The target is a tetratricopeptide repeat protein from Actinomyces.

Target sequence: MLTDYLRVLGPDHPSTLKTRDNLVEGLHVADRFDEAASVYRSILEARLSSSDPDDPDVLDARDDLAWALGRAECFDEALAEYLKLIADYERVMGVDDPDTLTARNNYICTLKNSGKIVEAVALYRELLSDVERALGADDEFAQEIAQRLGEWEL

Starting minibinder sequence: PTERFREKTIEIIEKLQKKAAKYAAKYEEAVESGASDKIINSYAKQHRWTMYRIIDLEAELKAS

The two are predicted to dock like this:
Amino acid sequence: MLTDYLRVLGPDHPSTLKTRDNLVEGLHVADRFDEAASVYRSILEARLSSSDPDDPDVLDARDDLAWALGRAECFDEALAEYLKLIADYERVMGVDDPDTLTARNNYICTLKNSGKIVEAVALYRELLSDVERALGADDEFAQEIAQRLGEWEL
Amino acid sequence: PTERFREKTIEIIEKLQKKAAKYAAKYEEAVESGASDKIINSYAKQHRWTMYRIIDLEAELKAS
Repeated sequence: MLTDYLRVLGPDHPSTLKTRDNLVEGLHVADRFDEAASVYRSILEARLSSSDPDDPDVLDARDDLAWALGRAECFDEALAEYLKLIADYERVMGVDDPDTLTARNNYICTLKNSGKIVEAVALYRELLSDVERALGADDEFAQEIAQRLGEWEL
Repeated sequence: PTERFREKTIEIIEKLQKKAAKYAAKYEEAVESGASDKIINSYAKQHRWTMYRIIDLEAELKAS
């Protein structure tokens, strides 16, 4: 079933990417996060075989993998990968790039889910300030962060 | 969770569902118009992350 999808996953063809996204969404609904991580690891390996490690599509695949690892409760691995990923995004894209800010968001959400709620809240307030400065206070991402902070403080 | 938590969660899910539909539409428009791969992939990424958020909230609501 899902092994067959992993076996046939090829390079980043647009039709292949949509099929992979539908597969990962299904794994997420089924709480099969370790299999989702395996899918994203295969995607990352394929992109690394054809692209520079600093390519934004490679960084995006690393983000997806780290997220899946965090949902699989492999927190130490996920958090370590996010710290490396954030450093690379900052170097390649800049500290104010929306992709860099998104990676910081994903790290902080993983940190919260690992049980480090006080630290995650503090970092999320910093991120909110940075997003408001870089993208504007009316930006949809800034509003989502503020909303999520309110949920965490309930 | 309190009843107010459940009501707030439902409202967030509804807003996110509209957002997911918006990103799906922007993805299709970008593909049809021949936009760059970066733009297309950005909308696909936003849709994917939005769907993950919805799925998590629905699971929390079901568990409550």

Every structure and binding outcome described here is a computational prediction, not a measurement.

## Step 1: positions 28 and 55

With E28D and I55M, predicted binding is essentially unchanged, and the starting design remains the template, the best design so far. Binder Glu28, in helix 1, has no stable target contact, while Ile55, in helix 2, packs against target His28 and Val29. Both substitutions preserve chemical character, which may explain the tolerance, although the variant cannot be placed reliably on the target.

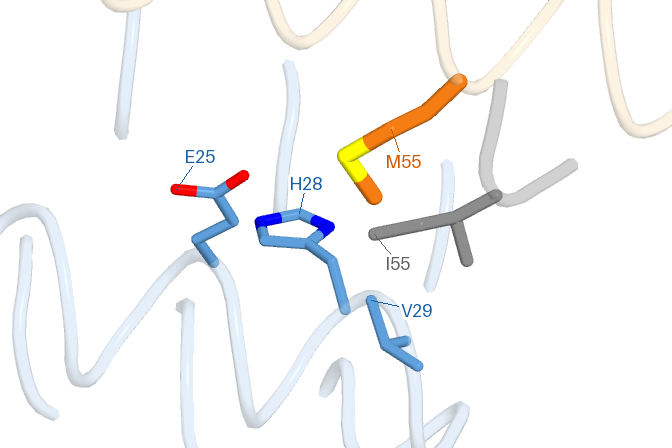
I55M near target Glu25, His28 and Val29, with the old side chain gray, the new one orange and target residues blue. Dashes in these pictures mark polar contacts in a single prediction; a bond that most other predictions lack is treated as absent in the text.

## Step 2: positions 8 and 55

K8V with I55S is predicted to be deleterious. Binder Lys8, in helix 1, has no persistent contact to lose. Serine is small and polar, so it probably cannot replace the packing of Ile55 against target His28 and Val29, though the variant's binding mode is uncertain.

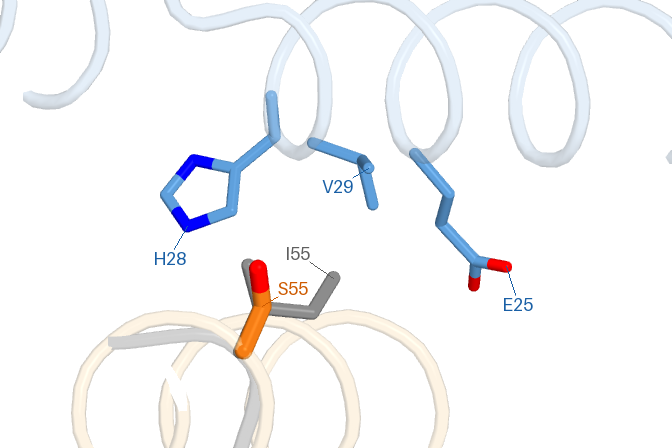
I55S, overlaid on the template's pose, near target Glu25, His28 and Val29.

## Step 3: positions 45 and 53

The K45I, R53Y variant scores below the template. In binder helix 2, Lys45 forms salt bridges with target Asp60 and Asp99, which isoleucine cannot make. Tyrosine would relieve the like-charge pairing of binder Arg53 with target Arg148, but the lost bridges may matter more. No dependable pose is available to confirm this.

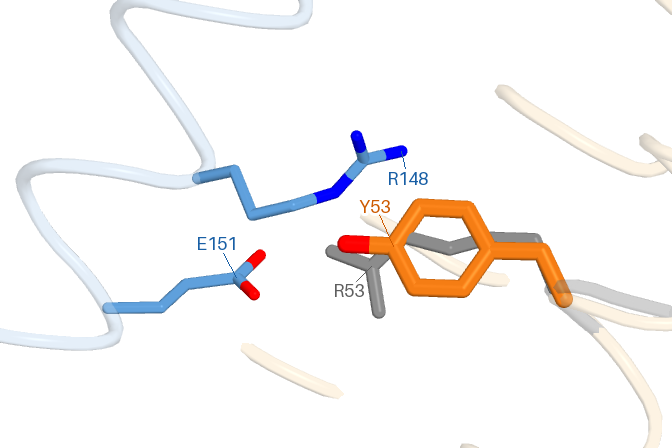
R53Y, overlaid on the template's pose, near target Arg148 and Glu151.

## Step 4: positions 19, 48 and 53

Together, K19Q, R48E and R53Y are predicted to diminish binding. Binder Lys19, in helix 1, only grazes target Glu140 and Glu144, whereas Arg48, in helix 2, bridges to target Asp21, Asp60 and Asp64. Placing glutamate among those carboxylates is the likeliest liability, but the complex is unresolved and the effects cannot be separated.

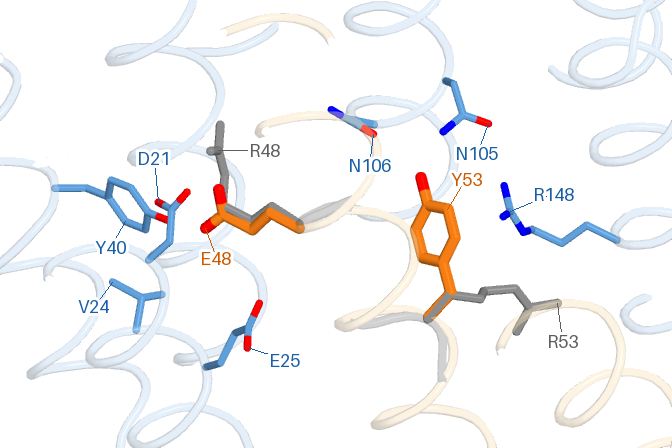
R48E and R53Y, overlaid on the template's pose, with target residues including Asp21, Tyr40 and Arg148.

## Step 5: positions 12 and 22

I12N plus K22R is predicted to be neutral, so the template is kept. In binder helix 1, Ile12 rests against target Gln147 and Lys22 has no stable partner. A polar asparagine may be acceptable beside glutamine, though the variant's placement is too uncertain to tell.

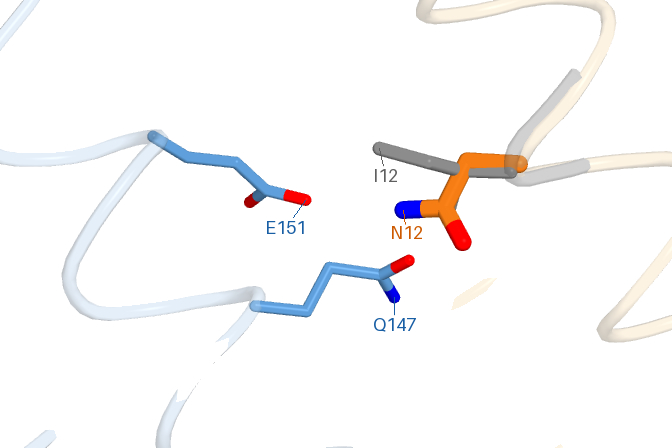
I12N, overlaid on the template's pose, near target Gln147 and Glu151.

## Step 6: positions 5, 45 and 52

Predicted binding is reduced by F5K, K45L and Y52F. Binder Phe5, in helix 1, only brushes target Leu154. Leucine removes the charge that Lys45 offers target Asp60 and Asp99. In helix 2, Tyr52 packs against target Val24, His28 and Trp67, and phenylalanine lacks its hydroxyl for bonding to target Tyr40. Either polar loss could contribute; the new contacts are undetermined.

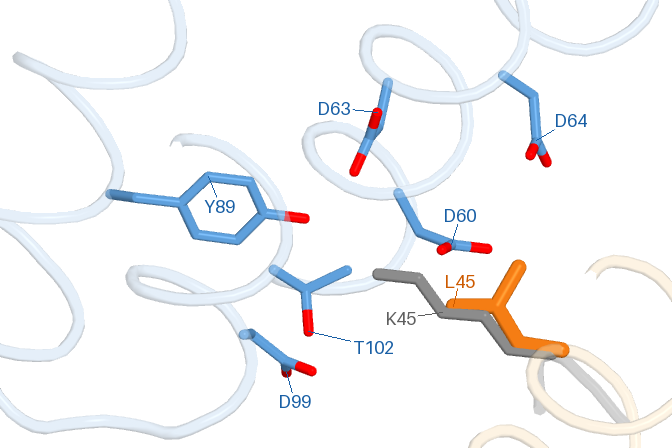
K45L, overlaid on the template's pose, with target residues including Asp60 and Asp99.

## Step 7: positions 45 and 49

K45Q with W49V scores below the template and gives no reliable binding mode. Glutamine is polar but cannot supply the salt bridges of binder Lys45. One helical turn away, valine is probably too short to reach target Asp63, Trp67 and Asn106, against which binder Trp49 packs.

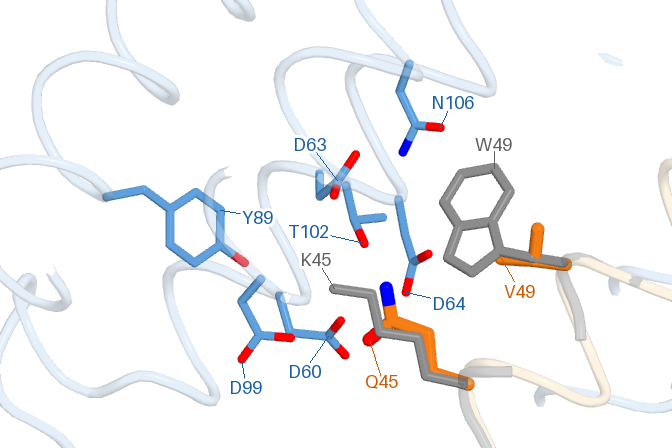
W49V and K45Q, overlaid on the template's pose, with target residues including Asp60, Asp63, Asp99 and Asn106.

## Step 8: positions 52 and 53

Y52H and R53Y are predicted to boost binding greatly, and the variant becomes the template. Binder His52 keeps the hydrogen bond to target Tyr40 and packs against Tyr40, Asp64 and Trp67, leaving Val24 and His28. Binder Tyr53 removes the like-charge pairing with target Arg148 but makes only glancing contact with Glu144.

Nearby, binder Arg48 trades its bridges to target Asp21 and Asp60 for packing against Arg20, Tyr40 and Asp64, and binder Trp49 leaves target Trp67. The smaller polar ring at 52 may let helix 2 seat better, although neither substitution is tested alone.

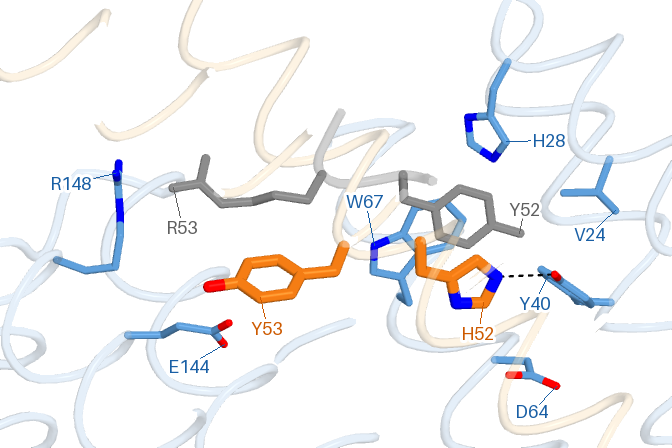
Y52H and R53Y, with target residues including Tyr40, Asp64, Trp67, Glu144 and Arg148.

## Step 9: positions 52 and 59

H52N with A59Y is predicted to be strongly deleterious. Asparagine can hydrogen bond but lacks the ring that binder His52 sets against target Tyr40 and Trp67. Further along helix 2, tyrosine adds bulk where Ala59 just reaches target Arg71. Lost packing and crowding are both plausible, as no clear pose emerges.

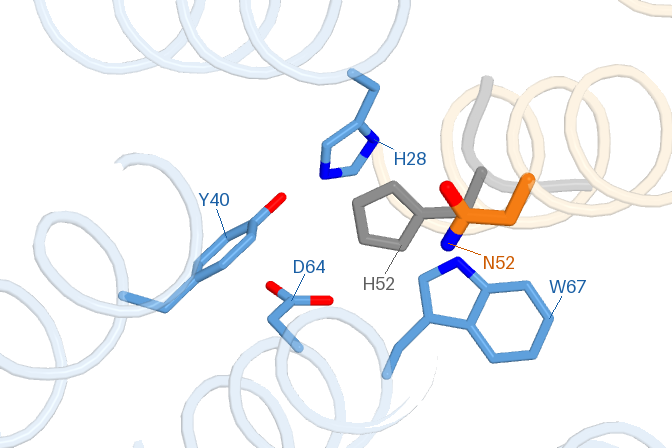
H52N among target His28, Tyr40, Asp64 and Trp67.

## Step 10: positions 56 and 59

The D56W, A59D variant scores far below the template, with no well-defined complex. Binder Asp56, in helix 2, hydrogen bonds to and packs against target Trp67 and forms a salt bridge with Arg71. Tryptophan replaces that compact acid with a large neutral ring, and the new acid at 59 apparently does not compensate.

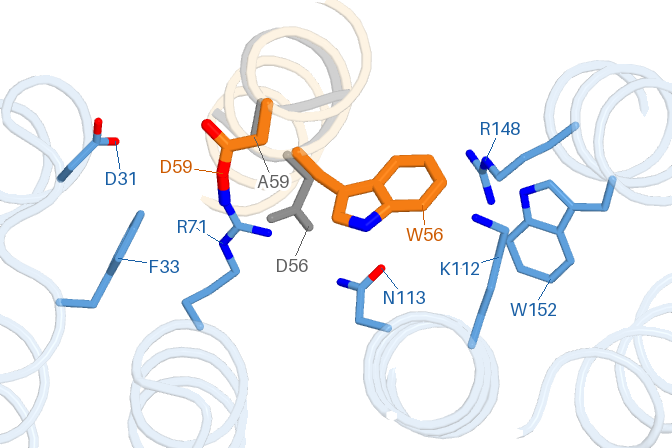
D56W and A59D, with target residues including Phe33, Arg71 and Trp152.

## Step 11: positions 52 and 55

With H52F and I55E, predicted binding is sharply reduced. Phenylalanine cannot maintain the hydrogen bond from binder His52 to target Tyr40. Glutamate puts a charge where binder Ile55 packs against target His28 and Trp67. Both probably suit this aromatic patch poorly, though the variant's contacts cannot be assigned.

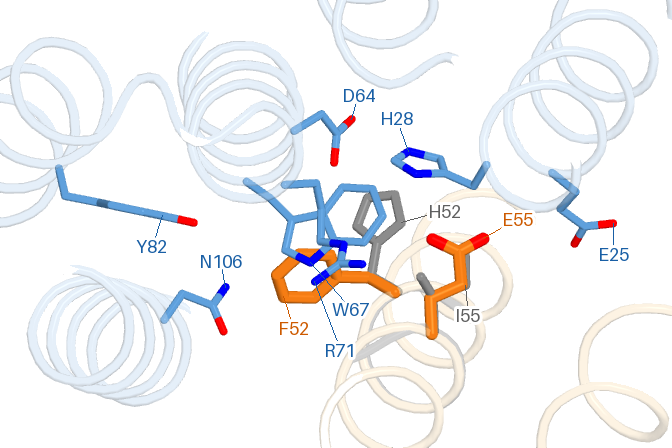
H52F and I55E, overlaid on the template's pose, with target residues including His28, Asp64 and Trp67.

## Step 12: positions 28 and 48

E28Q and R48Y are predicted to diminish binding substantially. In this template, binder Glu28 pairs with target Lys18, and binder Arg48 bridges to target Asp64 while packing against Arg20, Asp21 and Tyr40. Each substitution removes a paired charge, which may explain the decline, but the variant's orientation is uncertain.

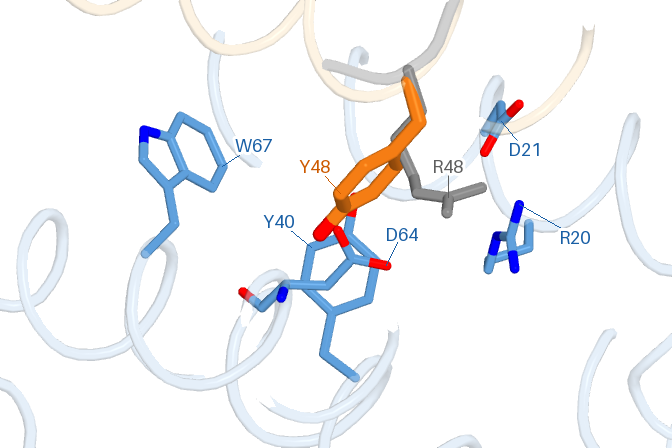
R48Y, overlaid on the template's pose, near target Arg20, Asp21, Tyr40, Asp64 and Trp67.

## Step 13: positions 48, 57 and 60

Combining R48N, L57K and E60H gives a variant that scores far below the template and lacks a trustworthy pose. Asparagine has neither the reach nor the charge that binder Arg48 presents to target Asp64. Late in helix 2, Leu57 lightly contacts target Arg148 and Glu60 bridges to it. The substitutions there add a positive charge and remove a negative one, probably disfavoring that arginine.

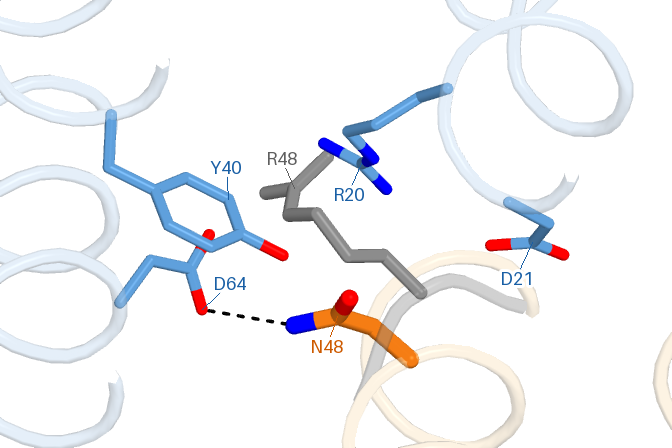
R48N among target Arg20, Asp21, Tyr40 and Asp64.

## Step 14: positions 19, 41 and 62

The set K19V, N41P and K62R is predicted to be deleterious. Valine forfeits the salt bridge from binder Lys19 to target Glu140. Pro41 and Arg62 make no lasting contact where their predecessors made faint ones, and proline may also distort helix 2.

Elsewhere, binder Tyr27 loses its hydrogen bond to the backbone of target Pro14. New contacts from binder Tyr53 to target Glu144 and from binder Ile55 to target Phe33 apparently do not offset these losses.

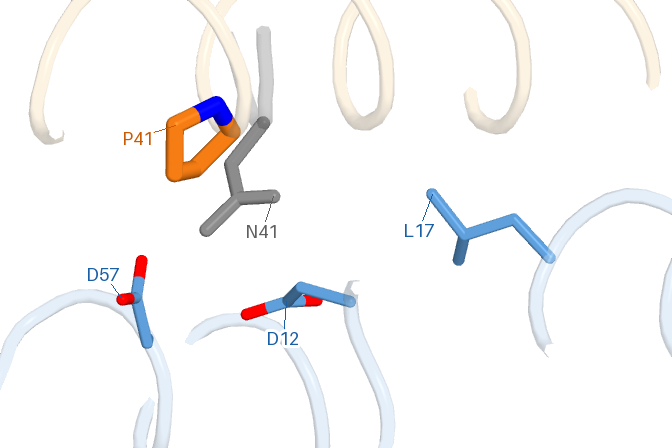
N41P near target Asp12, Leu17 and Asp57.

## Step 15: positions 15 and 53

K15R with Y53R is predicted to be beneficial, and both substitutions enter the template. In helix 1, binder Arg15 packs against and bridges to target Glu140, where lysine had no stable contact. The restored Arg53 now pairs with target Glu144, unlike its original position beside Arg148.

Binder Phe5 and Thr9 also gain hydrogen bonds to target Gln147, although His52 loses its packing against target Tyr40. Matching the target's glutamates plausibly helps anchor both helices. The reversion also suggests that Tyr53 was not essential to the gain in step 8.

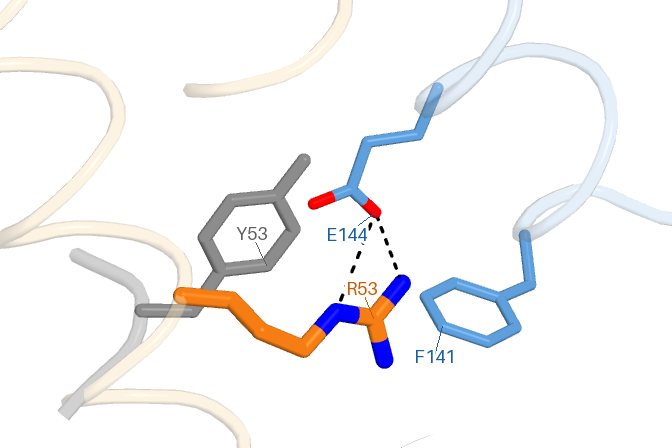
Y53R near target Phe141 and Glu144.

## Step 16: positions 41 and 49

Predicted binding is about unchanged by N41K and W49K, and neither is adopted. Binder Lys41 exchanges packing against target Leu17 for salt bridges with Asp12 and Asp57. Binder Lys49 bridges to target Asp60, Asp63 and Asp64, replacing tryptophan's hydrogen bond to Asp64 and its packing against Asp60, Asp63, Asp99 and Thr102.

Binder Arg48 gains a bridge to target Asp60 as Lys45 loses one. The added charge pairs may merely balance the lost packing.

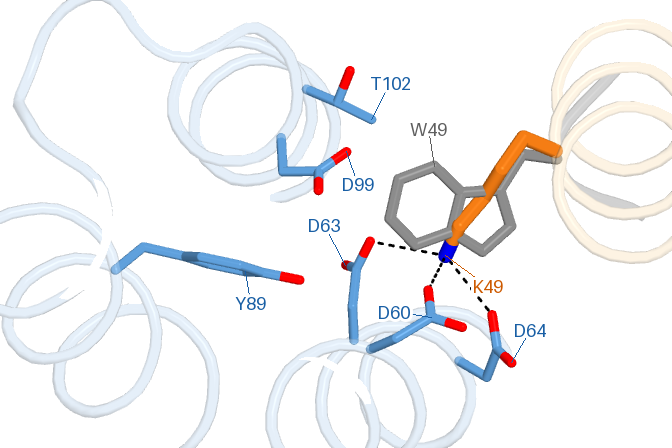
W49K, with target residues including Asp60, Asp63, Asp64 and Thr102.

## Step 17: positions 5, 47 and 49

With F5M, H47K and W49K, predicted binding is improved, giving a new template. Binder Met5 retains the backbone hydrogen bond to target Gln147 and the packing against Gly150, Glu151 and Leu154. In helix 2, Lys47 turns a marginal contact with target Glu25 into a salt bridge, and Lys49 again engages target Asp60, Asp63 and Asp64.

Binder Asp37 gains packing against target Pro14, and binder Asn41 bonds to the backbone of target Asp12. Better charge matching is a reasonable explanation, but no substitution is isolated, and W49K brought no net gain alongside N41K.

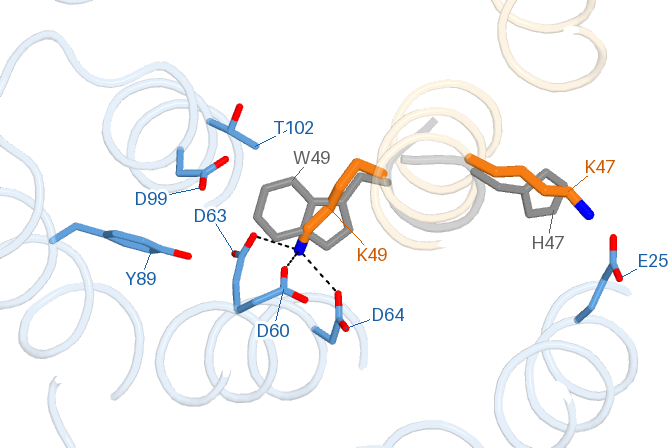
W49K and H47K, with target residues including Glu25, Asp60, Asp63 and Asp64.

## Step 18: positions 49 and 52

K49Y and H52F are predicted to diminish binding severely. Binder Tyr49 hydrogen bonds to target Asp64 and packs against Trp67, but gives up lysine's salt bridges. Binder Phe52 loses the bond to target Tyr40 and lies against Val24, His28 and Trp67, much as the original tyrosine did.

The binder shifts, and Met5 loses its contacts with target Gln147, Gly150 and Leu154. New salt bridges from binder Lys19, Lys22 and Lys38 seem insufficient to replace the lost anchors.

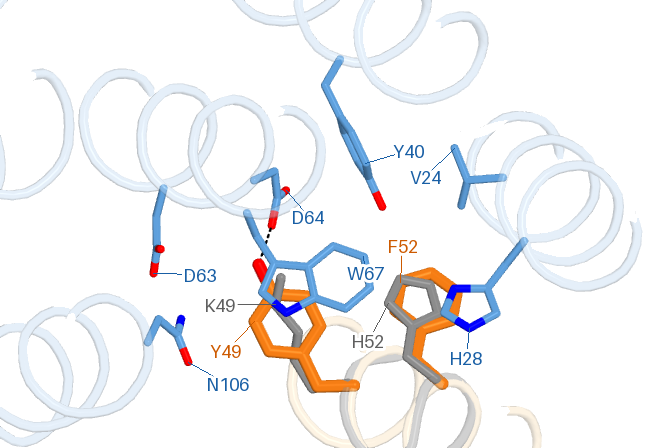
H52F and K49Y, with the previous binder overlaid on the new pose and target residues including Tyr40, Asp63, Asp64 and Trp67.

## The resulting design

The step 17 design is the best overall. It carries F5M, K15R, H47K, W49K and Y52H, scores far above the starting design, and has a confidently predicted interface.

Final sequence: PTERMREKTIEIIERLQKKAAKYAAKYEEAVESGASDKIINSYAKQKRKTMHRIIDLEAELKAS

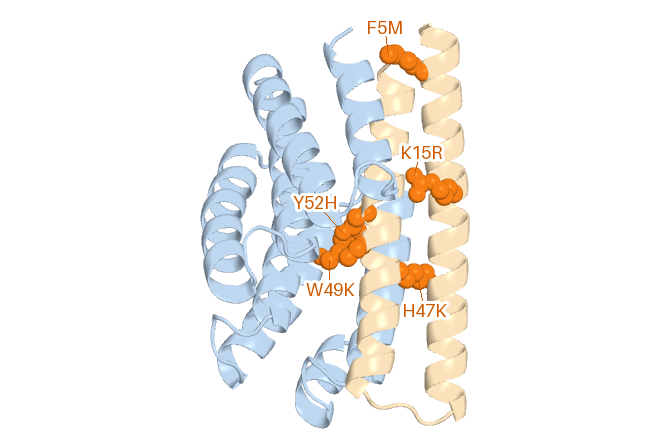
The whole final complex, with the target pale blue, the binder pale orange and side chains that differ from the start as orange spheres.

## What the predictions favor

The predictions favor long, positively charged side chains along binder helix 2. Lys45, Arg48 and Lys49 cover the acidic patch of target Asp21, Asp60, Asp63, Asp64 and Asp99, while binder Lys47 and Arg53 pair with target Glu25 and Glu144.

Binder position 52 favors histidine, a compact polar ring that bonds to target Tyr40 and packs against Trp67. Position 55 suits a sizeable hydrophobic residue against target His28, Phe33 and Trp67. Acids at binder positions 56 and 60 complement target Arg71 and Arg148.

On helix 1, Arg15 and Lys19 supply positive charge for target Glu140. Binder Met5, Thr9 and Ile12 provide packing and hydrogen bonds around target Gln147.

The predictions disfavor removing the positive charge at binder position 45 or 48, phenylalanine or asparagine at 52, serine or glutamate at 55, tryptophan at 56 and proline at 41. Because every step combines substitutions, these single-position preferences remain inferences.